# What Does This Patch of a DUF2199 Protein Ask of a Binder?

The target is a DUF2199 domain-containing protein from Pseudonocardiaceae.

Target sequence: MSRPIICTVCNLALDAFTNEDGVTYLHTISDAMDGRDVNHEPVPVQAPAEWRGHCDFCTAGEPKFVVPAQDFTTPNAPNGFSTGDWAACQWCALLIGADRWQSVVKRAANHFQRRMGFPMPLESRISIWTLYRQLAENITGPIRPLGGDSDERG

Starting minibinder: MKEVYEEIKEILKKVAQGKMDYEEAAEKILEILKKYKGDNKEDKLQLEKLKRGAKKFDVKDFIFALHLKLYFKPNFQ

Structure prediction before any mutation:
């Protein structure tokens, strides 16, 4: 599995865009709408092994844990596909371990509202809930700390 | 492009609040995209990407995807 492509200037993940001239990497619309500093030309590089984005659940917290999962397809993911393990912040990992998935959805919706300035639409909230239920069916083991894996090899 | 994203965000807000339907939102987003002239290559490509999304038959899916695109990332690696 290749690692995501990031911008070396801002360390943020990039979107691949394909047209008749080929593939070009662009800053994501979400980072731009969040007010991140993306006012520069992207400089794409494969993310180093230690690179971390944000919590895959609430999208704001620093990832601290791994939720091990097998691959699965779903119309509820932006690319129709989930690959590999999910990264969770401390709070989302606690809630997932307690089987409190509606609380995880609430965390994601709250961070959406904070970032966008309006509530997450109902359809989006239902889609995230469905995606989390599908993930739960594909979890392959106990939640484990991320830092330990990164320190050992990765 | 910041002005473009802020205008789109206001339109998405109105859709989420039920104050604007999906067809009207797509039309307004296209008008915004047609007025803005990219200052550099990246801005022009972002505009092309957004224009393609806004012209699809299934306007609801485009608006829904914009809402979701804000929060989903590739798997941890």
């Amino acid at each position: 599995m290749s690692r995501p492509i990031i911008c070396t200037v801002c360390n943020l993940a990039l979107d691949a865009f394909t047209n008749e001239d080929g593939v070009t990497y662009l800053h994501t619309i979400s980072d731009a709408m969040d007010g991140r500093d993306v006012n520069h030309e992207p400089v794409p590089v494969q993310a180093p092994a230690e690179w971390r984005g944000h919590c895959d659940f609430c999208t704001a917290g620093e990832p601290k844990f791994v939720v091990p999962a097998q691959d699965f397809t779903t119309p509820n993911a932006p690319n129709g596909f989930s690959t590999g393990d999910w990264a969770a912040c401390q709070w989302c990992a606690l809630l997932i371990g307690a089987d409190r998935w509606q609380s995880v959805v609430k965390r994601a919706a709250n961070h959406f509202q904070r970032r966008m300035g309006f509530p997450m639409p109902l359809e989006s909230r239902i889609s995230i809930w469905t995606l989390y239920r599908q993930l739960a069916e594909n979890i392959t083991g106990p939640i484990r700390p991320l830092g330990g894996d990164s320190d050992e090899r990765g | 492009m910041k002005e473009v994203y802020e205008e789109i965000k206001e339109i998405l807000k109105k859709v989420a609040q039920g104050k604007m339907d999906y067809e009207e939102a797509a039309e307004k987003i296209l008008e915004i995209l047609k007025k803005y002239k990219g200052d550099n290559k990246e801005d022009k490509l972002q505009l092309e990407k957004l224009k393609r999304g806004a012209k699809k038959f299934d306007v609801k899916d485009f608006i829904f995807a914009l809402h979701l695109k804000l929060y989903f990332k590739p798997n941890f690696q």

Every interface described here is a computer model, and every verdict on binding is a prediction computed from such models, not a measurement.

## Lys13Met and Phe72Met

Lys13 sits on the binder's first helix and lies against the target's Phe118. Phe72, in the loop at the binder's tail, rests on the target's Pro78, Ile128 and Leu131. What happens if both become methionine, flexible and uncharged?

Predicted binding is much weaker, so the starting design remains the incumbent. The model finds no trustworthy placement for either methionine, so contacts cannot explain the drop or divide the blame.

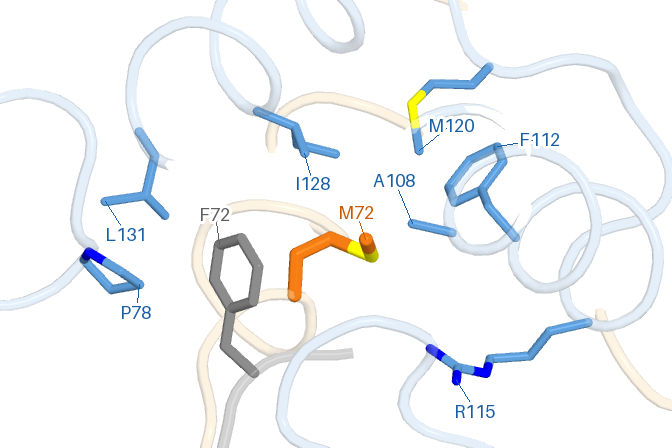
Close-up of Phe72Met, with the old side chain in gray, the new one in orange and target residues including Pro78, Ile128 and Leu131 in blue. These views use one predicted model apiece and draw its polar contacts as dashes; only those that persist from model to model count as bonds in the text.

## Lys13Arg and Leu70Val

Now position 13 keeps its positive charge, as arginine. On the fourth helix, Leu70, which packs against the target's Ser30, Met33 and Met116, becomes the smaller valine. Does keeping the charge make this round safer?

Not enough: the pair is predicted to destabilize the complex, and the incumbent stands. Neither new side chain gets a dependable position. One plausible reason is that valine is too small to fill leucine's place between the two target methionines, though the arginine may share the fault.

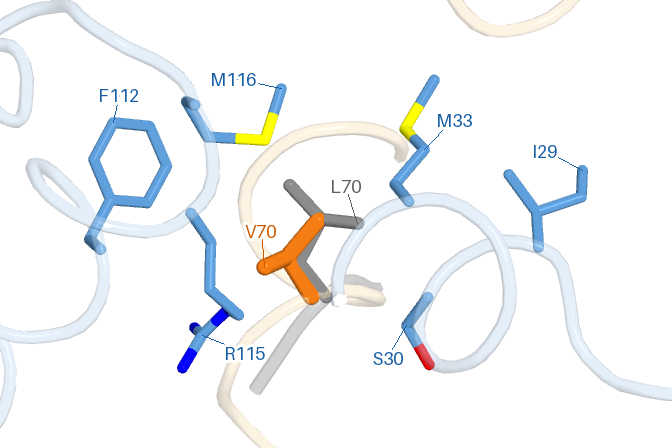
Close-up of Leu70Val beside the target's Ser30, Met33 and Met116.

## Lys9Tyr and Asn75Phe

Lys9, one turn before Lys13, hydrogen-bonds to the backbone of the target's Met33 and packs on its Met116. Asn75, in the tail loop, hydrogen-bonds to the backbone of the target's Thr83. Can two aromatic rings do better than these polar groups?

The prediction says no, by a large margin: binding is much weaker, and the incumbent is unchanged. No reliable pose emerges for either ring. Tyrosine lacks lysine's long, charged chain, which may matter here, but the two replacements are not separated.

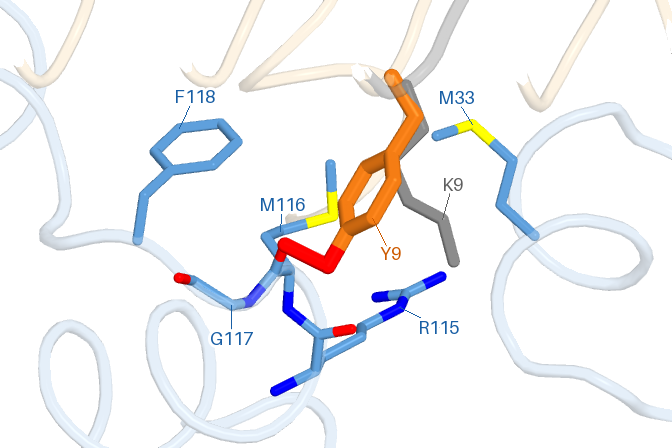
Close-up of Lys9Tyr near the target's Met33, Met116 and Phe118.

## Lys49Arg and Tyr71Trp

On the third helix, Lys49 forms a salt bridge with the target's Asp15 and packs on its Phe17. On the fourth, Tyr71 packs on the target's Thr59, Phe112 and Arg115. What if each gives way to a larger relative, charge for charge and ring for ring?

Predicted binding is stronger, and both replacements carry forward into a new incumbent. Arg49 keeps the salt bridge and adds contact with Leu26 and Ile29, plus a hydrogen bond to the backbone of His27. Trp71 holds Thr59 and Phe112, leaves Arg115, and reaches Met120 and Ile128. Asn75 also gains contacts at the target's Gly53 and His54. The likely reason is that bigger side chains of the same character cover more of the target, but the credit is shared.

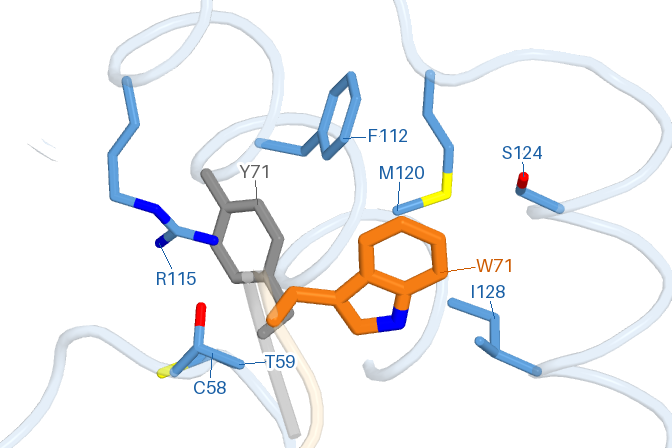
Close-up of Tyr71Trp among the target's Thr59, Phe112, Arg115, Met120 and Ile128.

## Lys9Thr and Leu50Tyr

Position 9 comes up again, this time as threonine, which is short but still polar. Lys9 currently touches the target's Met33 and Met116 and bonds to the backbone of Met33. Leu50, on the third helix, packs on the target's Ile29 and becomes tyrosine. Is polarity alone enough at position 9?

It appears not to be. The pair is predicted to destabilize the complex severely, and the incumbent holds. Neither residue is placed with confidence. Threonine is probably too short to replace lysine's reach, although Tyr50 could be equally responsible.

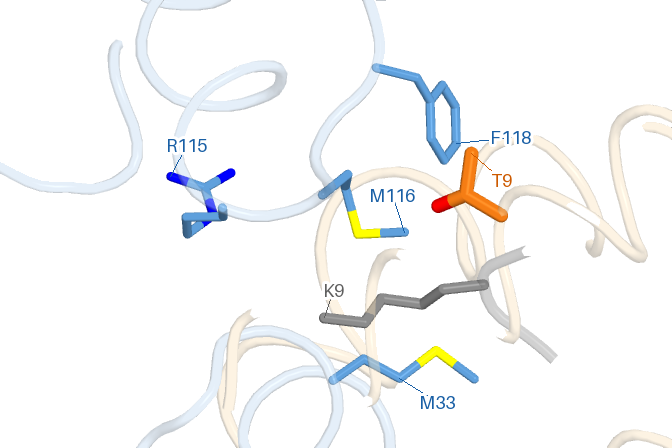
Close-up of Lys9Thr, laid onto the earlier design's pose, near the target's Met33, Met116 and Phe118.

## Arg49His and Gln77Asn

Arg49, newly installed, bridges to the target's Asp15 and lies along Phe17, Leu26 and Ile29. Gln77, the binder's last residue, only grazes the target's Met1 and Thr83. Which would you expect to matter more, the histidine at 49 or the asparagine at 77?

Together they leave predicted binding much weaker, so Arg49 and Gln77 stay. The model commits to no position for either newcomer. Histidine is shorter than arginine and often uncharged, so it is likely a poorer partner for Asp15; that is an inference, since the round does not test it alone.

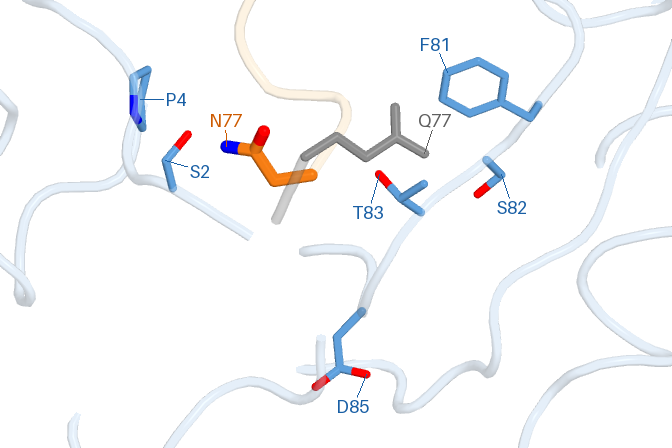
Close-up of Gln77Asn near the target's Ser2, Pro4 and Thr83.

## Leu70Phe and Phe72Arg

Leu70 still packs on the target's Ser30, Met33 and Met116, while Phe72 rests on Pro78 and Leu131. Suppose position 70 gains a ring and position 72 trades its ring for a positive charge. Does the complex tolerate the exchange?

It does more than that: predicted binding is stronger, and Phe70 and Arg72 join the incumbent. Yet the contacts do not explain why. Phe70 merely skims Ser30 and Thr59, Arg72 packs on Thr28, and the only gain elsewhere is the binder's Lys69 settling on Ser30.

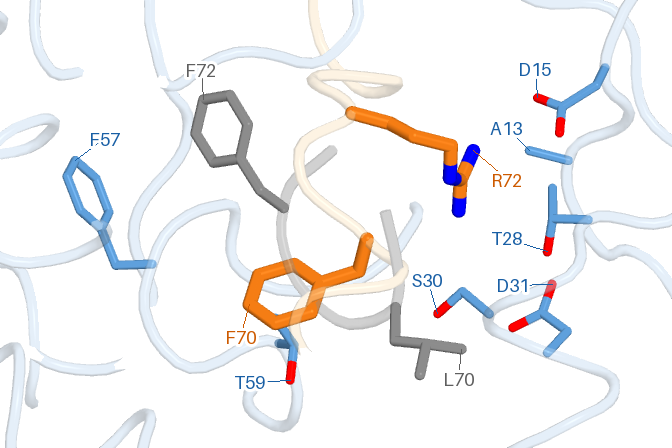
Close-up of Leu70Phe and Phe72Arg with the target's Thr28, Ser30 and Thr59.

## Gln46Ile and Phe64Tyr

Gln46, on the third helix, packs on the target's Leu26 and hydrogen-bonds to the backbone of His27. Phe64, on the fourth, packs on the target's Glu123. Isoleucine keeps the grease at 46, and tyrosine adds a hydroxyl at 64. Is this a fair trade?

Predicted binding falls sharply, and the incumbent survives. Ile46 keeps Leu26 but loses the bond to His27, as expected of a side chain that cannot hydrogen-bond. Tyr64 does find new partners, packing on Ser124 and Ser127 and bonding to Ser127. Meanwhile the whole pose shifts, and the salt bridge between Arg49 and the target's Asp15 disappears.

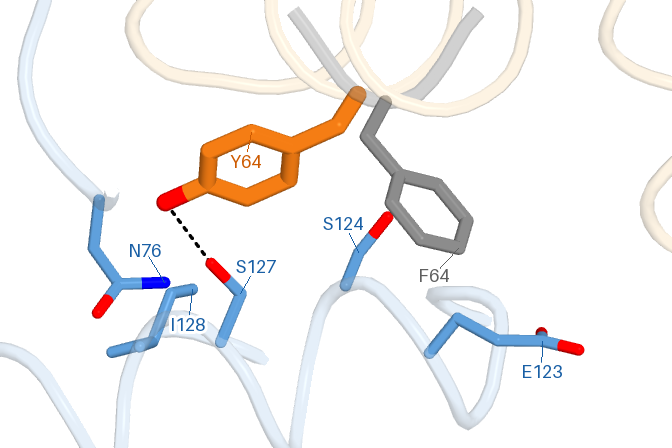
Close-up of Phe64Tyr with the target's Glu123, Ser124 and Ser127.

## Lys9Thr and Lys13Val

Both first-helix lysines change at once here. Lys9 serves the target's Met33 and Met116, and Lys13 lies on its Phe118. Could short, uncharged side chains sit more comfortably against such a greasy surface?

The model suggests otherwise: the double replacement is predicted to destabilize the complex strongly, and both lysines remain. Neither threonine nor valine gets a credible pose. A likely reason is lost reach, since both are much shorter than lysine.

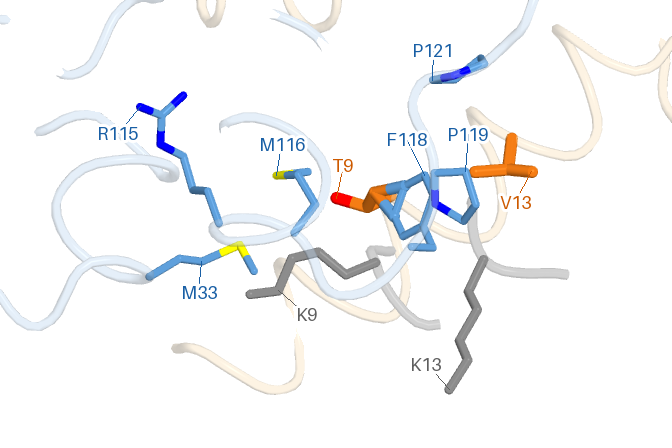
Close-up of Lys9Thr and Lys13Val near the target's Met33, Met116, Phe118 and Pro121.

## Glu42Ile and Phe70Tyr

Glu42 opens the third helix's contact surface, hydrogen-bonding to the target's His27 and packing on Pro42. Phe70 only brushes the target's Ser30 and Thr59. What follows if 42 turns greasy and 70 gains a hydroxyl?

Much weaker predicted binding follows, and the incumbent keeps Glu42 and Phe70. With neither new residue confidently placed, the contacts leave the cause open.

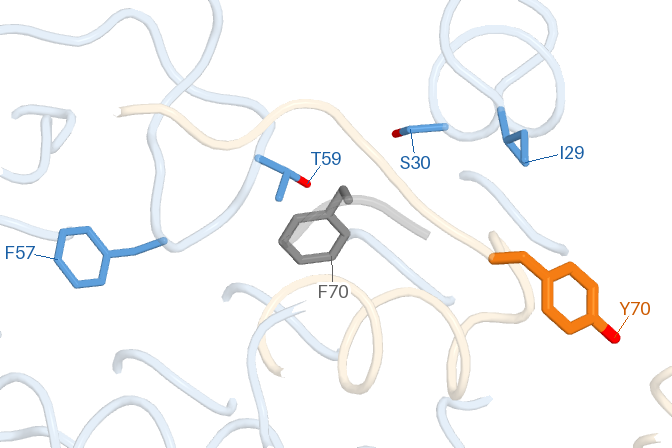
Close-up of Phe70Tyr, laid onto the earlier design's pose, near the target's Ser30 and Thr59.

## Glu42Met and Arg52Phe

Glu42 is replaced again, now by a long, flexible methionine. Farther along the same helix, Arg52 packs on the target's Phe17 and hydrogen-bonds to the backbone of Thr18; it becomes phenylalanine. Will ring meet ring at Phe17?

No such meeting appears, and binding is predicted to be weaker, so the incumbent stays. Met42 packs on the target's Glu41 and Pro42 but gives up His27, while Phe52 finds no lasting contact. Phenylalanine's side chain cannot hydrogen-bond as arginine's does, which may be part of the cost.

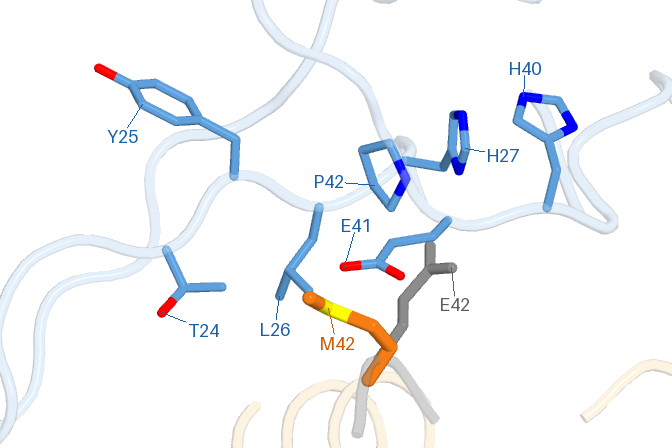
Close-up of Glu42Met near the target's His27, Glu41 and Pro42.

## Glu42Gln and Arg72Leu

Glutamine is almost glutamate's shape without its charge. Here it takes over at 42, where the old residue bonds to the target's His27 and packs on Pro42. Arg72, resting on the target's Thr28, becomes leucine. Does either charge matter much?

Judging by the pair, hardly: predicted binding is essentially unchanged, and the incumbent is kept. Gln42 still packs on Pro42 but bonds to the backbone of His40 instead of His27; Leu72 leaves Thr28 for Pro78. Contacts seem to be exchanged rather than gained.

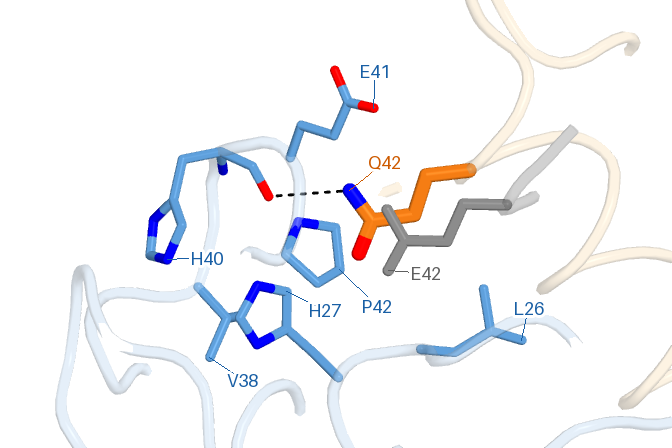
Close-up of Glu42Gln near the target's His27, His40 and Pro42.

## Tyr5Val and Asn75Tyr

Tyr5, near the start of the first helix, packs on the target's Ala32 and Met33. Asn75 now hydrogen-bonds to the backbone of Gly53 and His54 and to Asp56, and touches Ala87. One position loses a ring and the other gains one. Does it balance?

Far from it: predicted binding is much weaker, and the incumbent is retained. The model places neither replacement reliably. Valine offers much less surface than tyrosine to Ala32 and Met33, a plausible cause, but Tyr75 may contribute just as much.

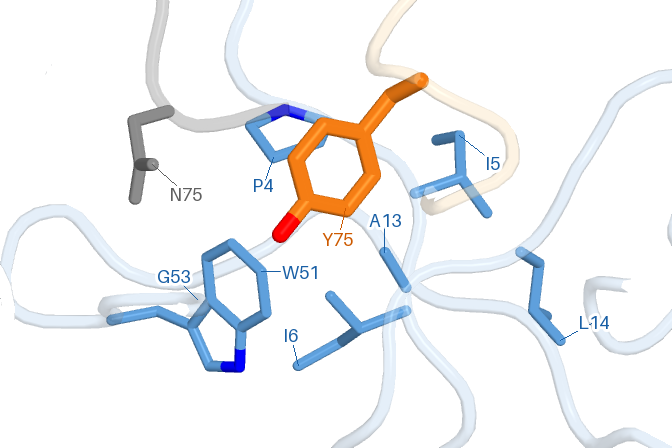
Close-up of Asn75Tyr, laid onto the earlier design's pose, near target residues including Gly53, Trp51 and Pro4.

## Lys2Leu, Gln17Glu, Lys73Pro and Gln77Asn

Four replacements arrive together. Lys2 and Gln17, at either end of the first helix, have no steady contact. Lys73, in the tail loop, packs on the target's Asp56 and Trp86 and bonds to the backbone of Thr83 and Asp85. Gln77 grazes several residues around Thr83. Is it wise to give up Lys73's contacts?

The set is predicted to stabilize the complex, and all four enter the incumbent. Leu2 now packs on the target's Ala32 and Met33, a natural match of greasy surfaces. Glu17 and Pro73 touch nothing steadily, and Asn77 still only grazes. The pose shifts too, and Glu42 gains contact with Leu26 and the backbone of His27. Leu2 offers the clearest new contact, but nothing isolates its effect.

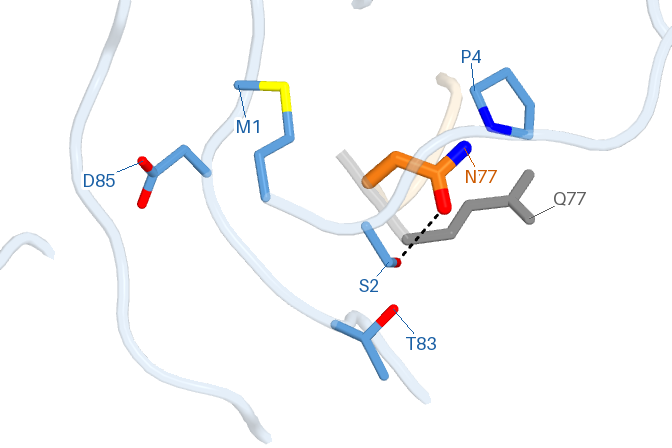
Close-up of Gln77Asn near the target's Met1, Ser2, Pro4 and Thr83.

## Glu42Trp and Ala65Lys

Glu42 is now better connected, packing on the target's Leu26, His27 and Pro42 and hydrogen-bonding to His27. Ala65, on the fourth helix, has no steady contact. Should a bulky tryptophan displace so busy a glutamate, while lysine replaces the alanine?

Predicted binding is stronger, and Trp42 and Lys65 are carried forward. Trp42 gives up the hydrogen bonds and packs on Leu26, Glu41 and Pro42; Lys65 just grazes Pro78. Tryptophan's broad aromatic surface probably suits Leu26 and Pro42, though Lys65 shares any credit.

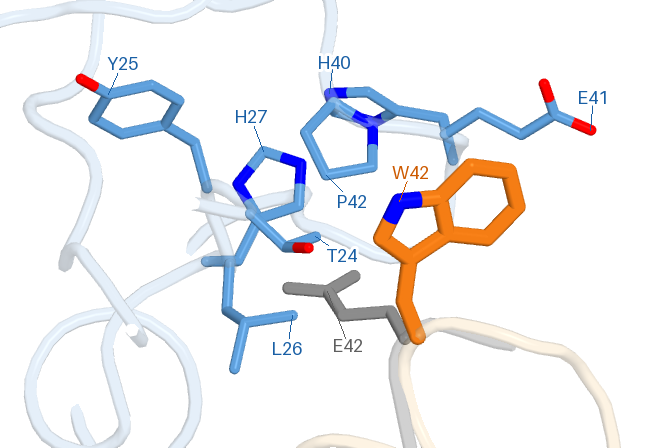
Close-up of Glu42Trp near the target's Leu26, His27, Glu41 and Pro42.

## Phe70Val and Trp71Phe

In the shifted pose, Phe70 packs on the target's Ile29, Met33 and Met116. Trp71 hydrogen-bonds to Thr59 and His111 and touches a broad group from Ala108 to Ile128. How much of this survives if both side chains shrink?

Too little, it seems: predicted binding is much weaker, and the incumbent stands. Val70 keeps the two methionines but loses Ile29. Phe71 keeps Thr59, Phe112, Met120 and Ile128 but loses Arg115, Met116 and both side-chain hydrogen bonds, which phenylalanine cannot form.

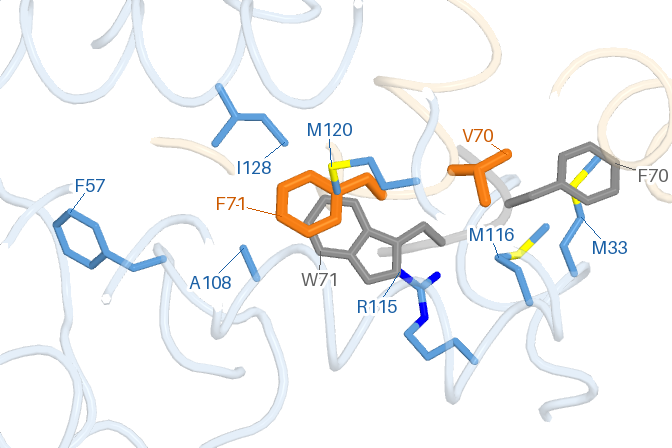
Close-up of Trp71Phe and Phe70Val among the target's Met33, Arg115, Met116, Met120 and Ile128.

## The Best Design

The best design overall is the one completed by Glu42Trp and Ala65Lys. Its predicted binding is far stronger than the starting design's.

Best design: MLEVYEEIKEILKKVAEGKMDYEEAAEKILEILKKYKGDNKWDKLQLERLKRGAKKFDVKDFIFKLHLKFWRPPNFN

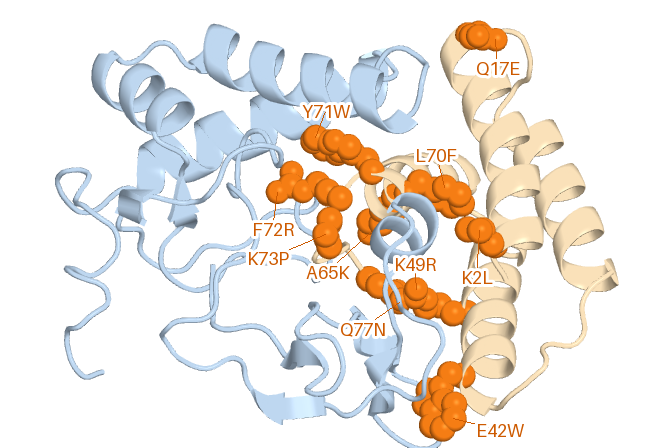
The whole final complex, with the target in pale blue, the binder in pale orange and the side chains that differ from the start as orange spheres.

## What This Target Wants from a Binder

The predictions favor a first helix that sets Tyr5 against the target's Ala32 and Met33, with long lysines at 9 and 13 reaching Met116 and Phe118. Every replacement tried at these three positions loses, even arginine at 13, though always in company.

On the third helix, they favor a positive charge at 49 facing the target's Asp15, with arginine the best seen, and a hydrogen-bonding glutamine at 46. Position 42 is more forgiving: glutamine is level and tryptophan is in a winning pair, while isoleucine and methionine appear only in losing ones.

On the fourth helix, they favor large aromatics: phenylalanine at 70, among Ile29, Met33 and Met116, and tryptophan at 71, which combines broad packing with hydrogen bonds. Valine at 70 loses in both its rounds, and tyrosine there loses in its only one.

What should be avoided? Short side chains at 9 and 13, smaller ones at 70 and 71, and aromatic rings at 75, where asparagine does better. Because every round changes more than one residue, each of these lessons is a well-supported suspicion, not an isolated effect.